Q: The target is a DUF6795 domain-containing protein from Rhodobacterales: MAAALVLGATGVFAATYVMASALQGVLVDGAGQPAADVPVTRRWTWAWNGRTGSDRTVTDAQGRFAFEEVSVSPGLTGRLPHAPGIGIEITAELPDGALTLLDLKKRNYDADGELDGKPFRIRCRTDLEPDARGFFWGTCTLDAG

The starting design is a 63-residue minibinder: VKKDDPEFIEFMKKMVKEAKKAGMTPLDYFRAYLEYFLEEAGLDAEDDKNLLMDIFKEFLASQ

In silico complex, binder last:
Amino acid sequence: MAAALVLGATGVFAATYVMASALQGVLVDGAGQPAADVPVTRRWTWAWNGRTGSDRTVTDAQGRFAFEEVSVSPGLTGRLPHAPGIGIEITAELPDGALTLLDLKKRNYDADGELDGKPFRIRCRTDLEPDARGFFWGTCTLDAG
Amino acid sequence: VKKDDPEFIEFMKKMVKEAKKAGMTPLDYFRAYLEYFLEEAGLDAEDDKNLLMDIFKEFLASQ
Repeated sequence: MAAALVLGATGVFAATYVMASALQGVLVDGAGQPAADVPVTRRWTWAWNGRTGSDRTVTDAQGRFAFEEVSVSPGLTGRLPHAPGIGIEITAELPDGALTLLDLKKRNYDADGELDGKPFRIRCRTDLEPDARGFFWGTCTLDAG
Repeated sequence: VKKDDPEFIEFMKKMVKEAKKAGMTPLDYFRAYLEYFLEEAGLDAEDDKNLLMDIFKEFLASQ
């Protein structure tokens, strides 16, 4: 009995699972001008167990915003076999209403795993309707620099 | 817990197979498995264990 229950748990005991990675963004209007003092909210949903969380920031005078990494302890249930999946949505609160900047699914629990380890830097537009835009749904694209 | 997750379903099927090999009922085998994980990880997660046991019972009834 005991020997049959000793399963390979290496890697399963990782200290935390990353729900949403650190990211940096800039929000601009259709003329390319910074959208300053805009509240921006990121929400994440862990598909496996329905846990959710959110964090909020405000764009600066250059339209920049940032979010820190969010990680959680997996607990007993998170250590059981399952398909990783986290829904991540970022919205901007504009004077005329909320705008979805980015919607994606993270399919791993790794830091920077949304973009296979690439830096999570985005440039988002206030003047667009949300749509498929390269790597994301929303108004943002990757900001190579 | 997403009960219809394909990897979780395959895991529950594996628990049934391993229980048969061990000469145990599936429920007894799964309980021992979860209790081993709690002990090895130093977790206090009795509510999660009870939830998972209920999910596994439902799975067995559906087979």

How does it sit?

A: Its opening loop and first helix lie against target W48 and L80 to A83. Its second and third helices cover target L76, T77 and L80, and the second also reaches target A4 and L5. All structures and outcomes here are computed, and none has been measured.

Q: Binder E7, in the first helix, touches target H82. Is E7N beneficial, detrimental or neutral?

A: Neutral, by prediction. N7 still touches target H82, though binder D5 stops packing against target A83. The charge seems dispensable, and the start remains the running best.

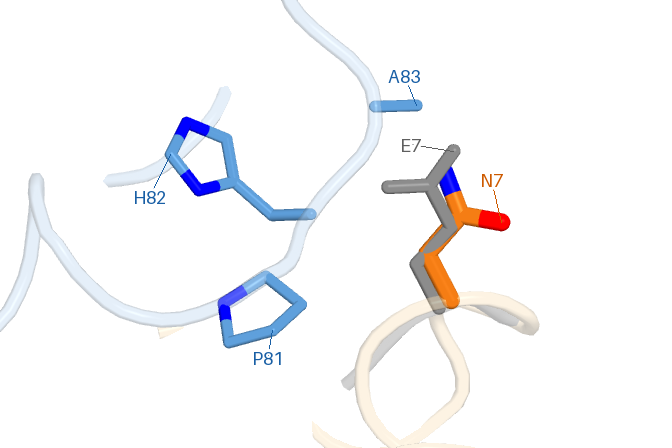
E7N beside target P81, H82 and A83, with the old side chain gray, the new one orange and target residues blue. Only one of the repeated predictions is pictured each time, with dashes for its possible hydrogen bonds; only those that persist from model to model count as bonds in the text.

Q: Binder V1 touches target W48 and T77 and shares a backbone hydrogen bond with that tryptophan. Does V1W improve complementarity?

A: No, predicted binding is far worse, and no reliable pose emerges. Tryptophan may be too bulky for this end of the loop. V1 stays.

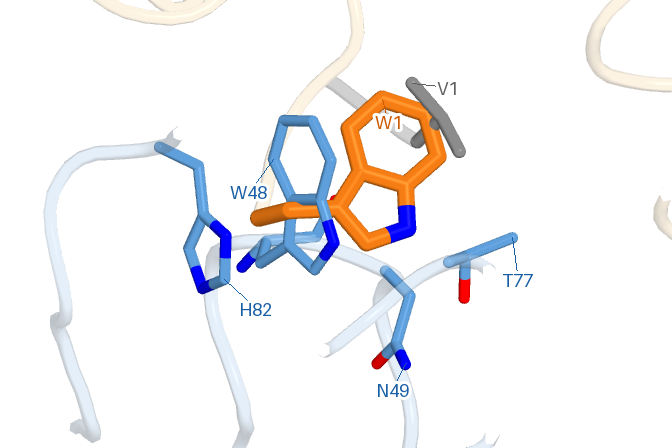
V1W laid onto the earlier pose, with target W48, N49, T77 and H82.

Q: In the binder's first helix, F8 meets target W48, and F11 meets target L80 and P81. How do F8I and F11L together affect the bound state?

A: The modelled bound state is greatly destabilised, with no dependable pose. Smaller side chains may leave gaps against these hydrophobic residues, but neither mutation can be blamed alone. Both are dropped.

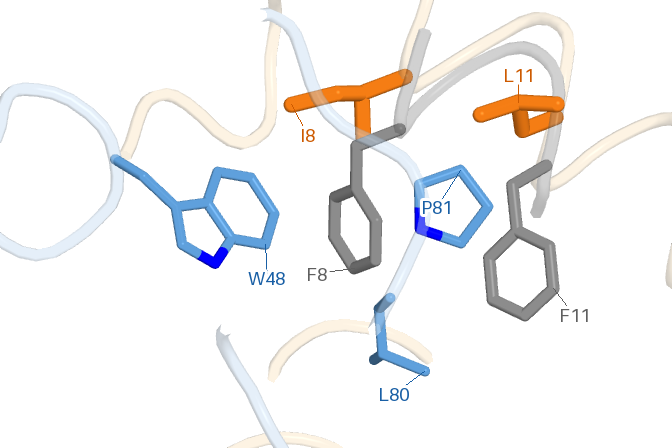
F8I and F11L laid onto the earlier pose, with target W48, L80 and P81.

Q: Binder loop residue D5 touches target W48, H82 and A83, hydrogen bonding to the alanine's backbone. How does D5G alter recognition?

A: Predicted recognition worsens, and the pose becomes uncertain. Glycine has no side chain to make that bond and may loosen the loop. D5 stays.

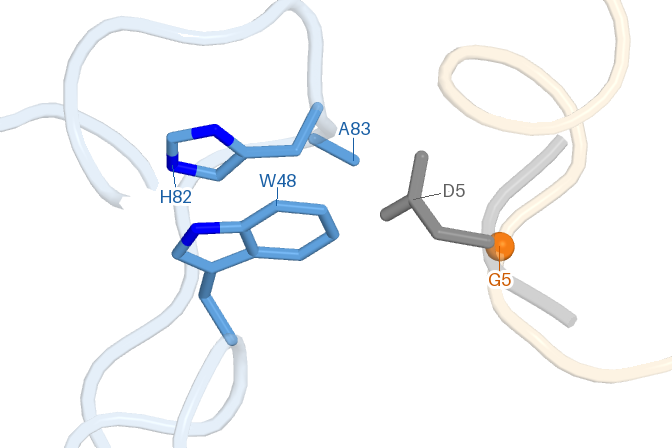
D5G laid onto the earlier pose, with target W48, H82 and A83.

Q: In the same loop, binder K2 rests on target W48, and their backbones share a hydrogen bond. What should K2M do to engagement?

A: Stronger engagement is predicted, making this variant the running best. M2 keeps both interactions and adds target N49 and T77, perhaps because a flexible, uncharged chain packs better here. Binder V1 leaves target W48 and T77 to bond with the backbone of target A47, while binder F8 gains target L80.

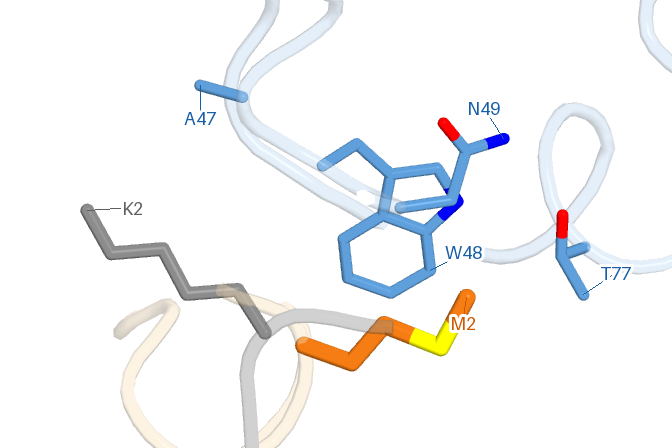
K2M with target A47, W48, N49 and T77.

Q: Binder L34, in the second helix, grazes target L80, and binder L52, in the third, contacts target L76, T77 and L80. True or false: L34N with L52I strengthens binding.

A: False; computed binding is far weaker, with no trustworthy pose. A polar group beside target leucines or altered branching could spoil the packing, but the two effects cannot be separated. Neither mutation is kept.

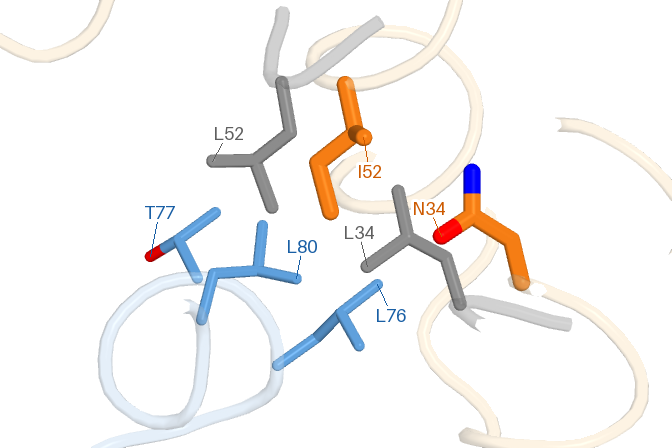
L34N and L52I with target L76, T77 and L80.

Q: Binder M2 now touches target W48, N49 and T77. Which label fits M2H: beneficial, detrimental or neutral?

A: Strongly detrimental in the prediction, which cannot place the binder confidently. A rigid, polar ring may fit poorly where the flexible chains of lysine and methionine can lie. M2 stays.

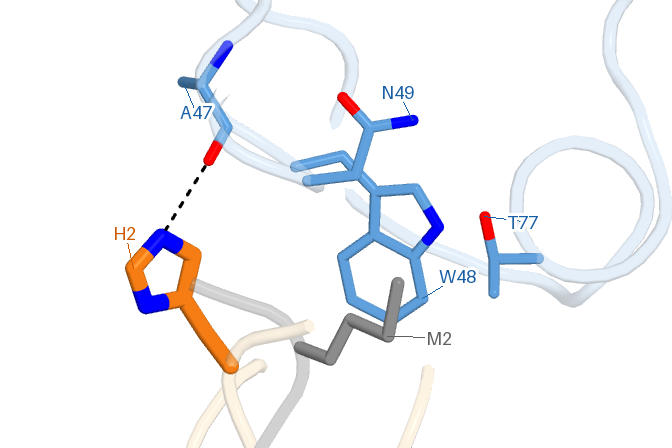
M2H with target A47, W48, N49 and T77.

Q: Binder V1 bonds to the backbone of target A47, and binder L38, in the second helix, touches target L76. Does V1A with L38F improve the fit?

A: No, modelled binding worsens, so both are dropped. A1 loses the hydrogen bond and only brushes target A47 and W48, while F38 still meets target L76. The lost bond may matter, but so may the larger ring.

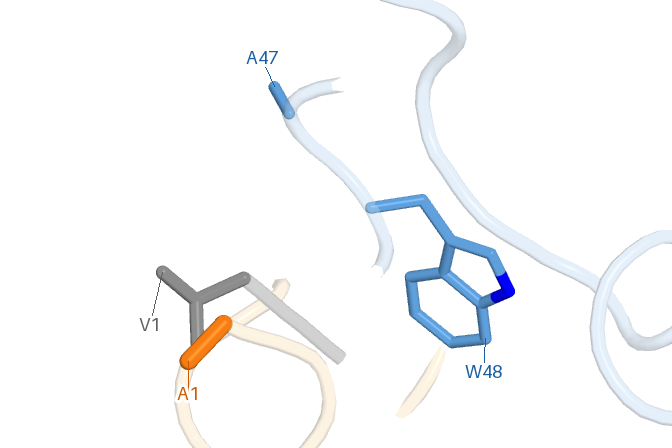
V1A with target A47 and W48.

Q: Binder V1 therefore still has its bond to target A47. How would you characterise the impact of V1S on the bound state?

A: It is predicted to be stabilised, and S1 joins M2 in the running best. Serine makes the same backbone bond, so the contacts do not explain the gain.

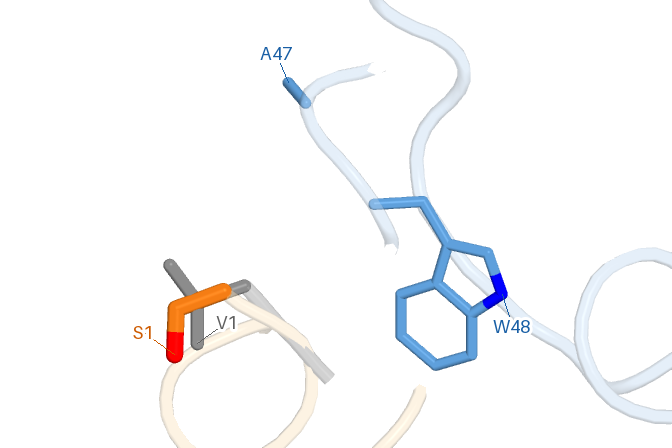
V1S with target A47 and W48.

Q: Binder D5 still touches target W48 and H82 and bonds to the backbone of target A83. What does D5Y do to recognition?

A: Computed recognition worsens sharply, leaving no convincing pose, so D5 stays. With glycine also faring worse, this site seems to favor a short side chain that accepts a hydrogen bond.

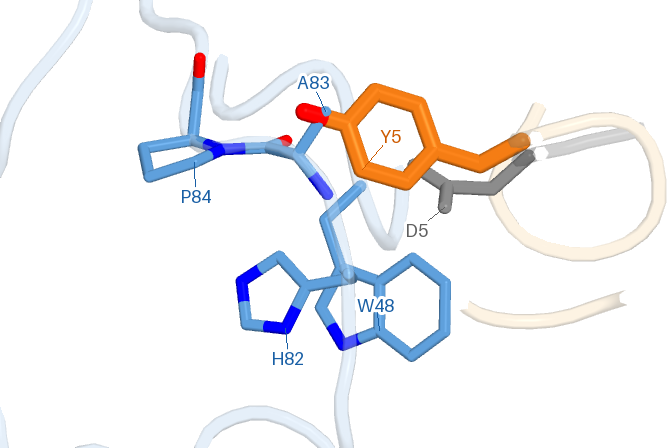
D5Y laid onto the earlier pose, with target W48, H82, A83 and P84.

Q: Binder F37, in the second helix, lies against target L76 and R79. What is the consequence of F37Y for engagement?

A: Weaker engagement is expected, and the variant is set aside. Y37 has no consistent target contact, although binder E7 gains target A83. The added hydroxyl may be hard to accommodate here.

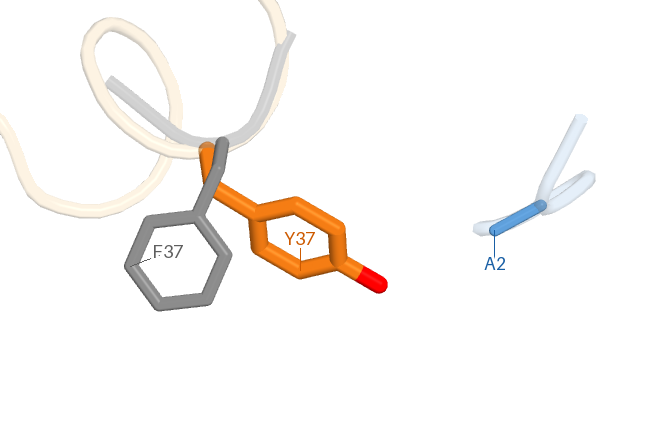
F37Y with target A2, the old binder laid onto the new pose.

Q: Binder D48, in the third helix, touches target L76 and T77. True or false: D48H strengthens binding.

A: False; predicted binding is much weaker, and D48 stays. The added bulk or lost charge could be responsible, but without a reliable pose the cause is unclear.

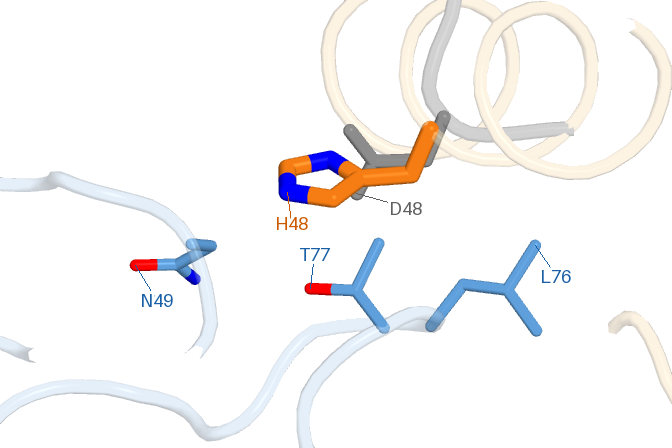
D48H laid onto the earlier pose, with target N49, L76 and T77.

Q: Back at binder F37, against target L76 and R79, is F37L beneficial, detrimental or neutral?

A: Highly beneficial, by prediction, and it enters the running best. L37 keeps only target L76, but binder A41 gains target R79 and binder L43 gains target G75. Leucine, smaller than either aromatic residue, may let its neighbours settle closer.

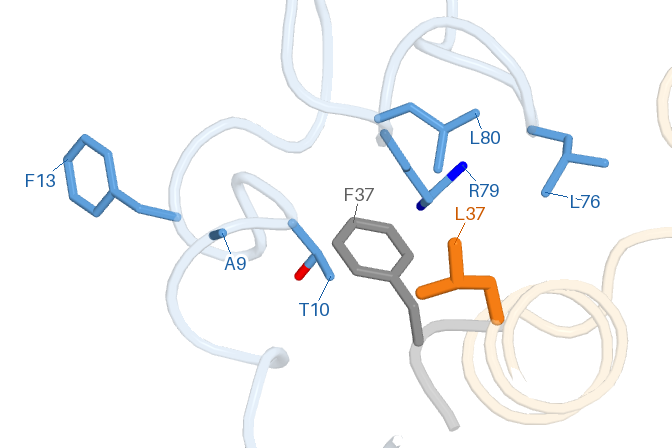
F37L with target A9, T10, F13, L76, R79 and L80.

Q: Binder A41, in the second helix, now touches target R79. Does A41E improve complementarity?

A: No, modelled binding is about the same, so A41 stays. E41 forms a salt bridge with target R79, and binder L43 trades target G75 for that arginine. The cost of drawing the charges out of water may offset their attraction.

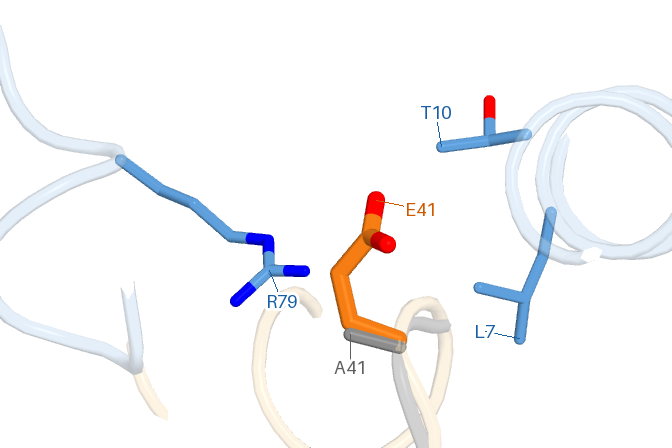
A41E with target L7, T10 and R79, the old binder laid onto the new pose.

Q: Binder E7 touches target H82, while binder Y36, in the second helix, has no stable target contact. What impact do E7V and Y36F together have on the bound state?

A: The computed bound state is stabilised, and both join the running best. V7 contacts target P81, H82 and A83, F36 reaches target L7, and binder L43 adds target R79. Better hydrophobic packing is plausible at both sites, though neither mutation earns the credit alone.

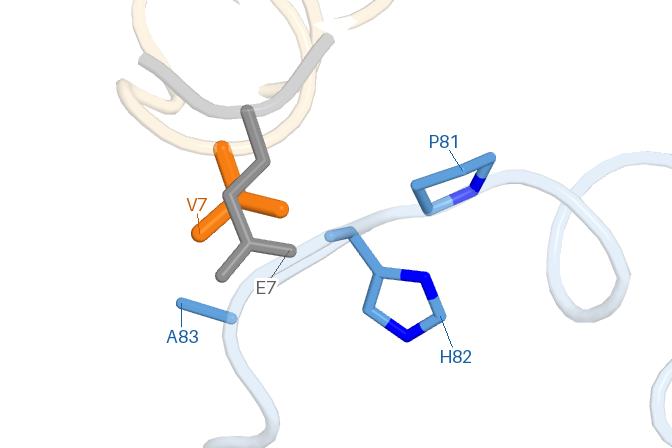
E7V with target P81, H82 and A83.

Q: Binder A41 still sits against target R79. How does A41F alter recognition?

A: Predicted recognition is essentially unchanged, so alanine stays. F41 keeps target R79 and adds target F13, but binder L43 loses target G75. The gain and loss may cancel.

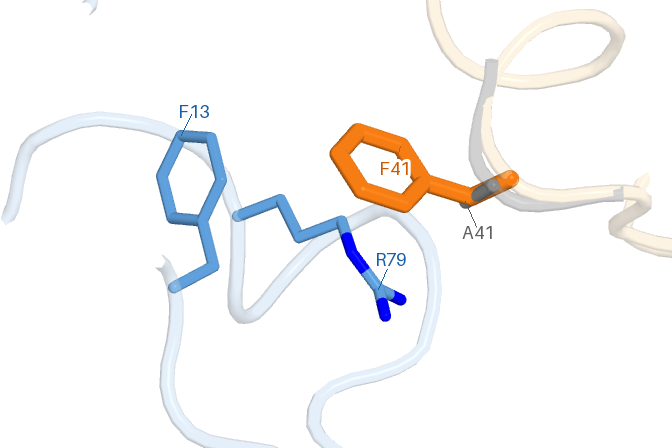
A41F with target F13 and R79.

Q: Which design is best overall?

A: The one carrying V1S, K2M, E7V, Y36F and F37L: SMKDDPVFIEFMKKMVKEAKKAGMTPLDYFRAYLEFLLEEAGLDAEDDKNLLMDIFKEFLASQ

Its predicted binding is far better than the start's, and its interface is modelled with confidence.

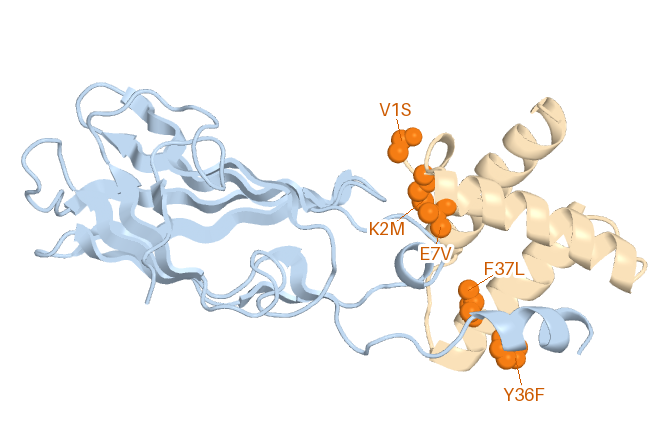
The final complex, with the target pale blue, the binder pale orange and side chains that differ from the start as orange spheres.

Q: What does this target want from a binder?

A: Around target W48 and P81 to A83, the predictions favor a flexible, nonpolar binder M2 with its backbone hydrogen bond, a short acceptor at D5, and the aromatic F8 and F11, tested only as a pair. Serine is favored at position 1, though it has no clear contact in the final complex.

Around target L76, T77 and L80, they favor leucine over an aromatic ring at binder position 37, and keeping D48. Binder L34, L38, L43 and L52 supply further hydrophobic packing, though none is tested alone. Nonpolar V7 and F36 are favored together.

The predictions argue against rings at binder positions 1, 2, 5 and 48, glycine at 5 and tyrosine at 37. At position 41, neither a salt bridge nor an added aromatic contact improves on alanine, so a new contact need not mean stronger predicted binding.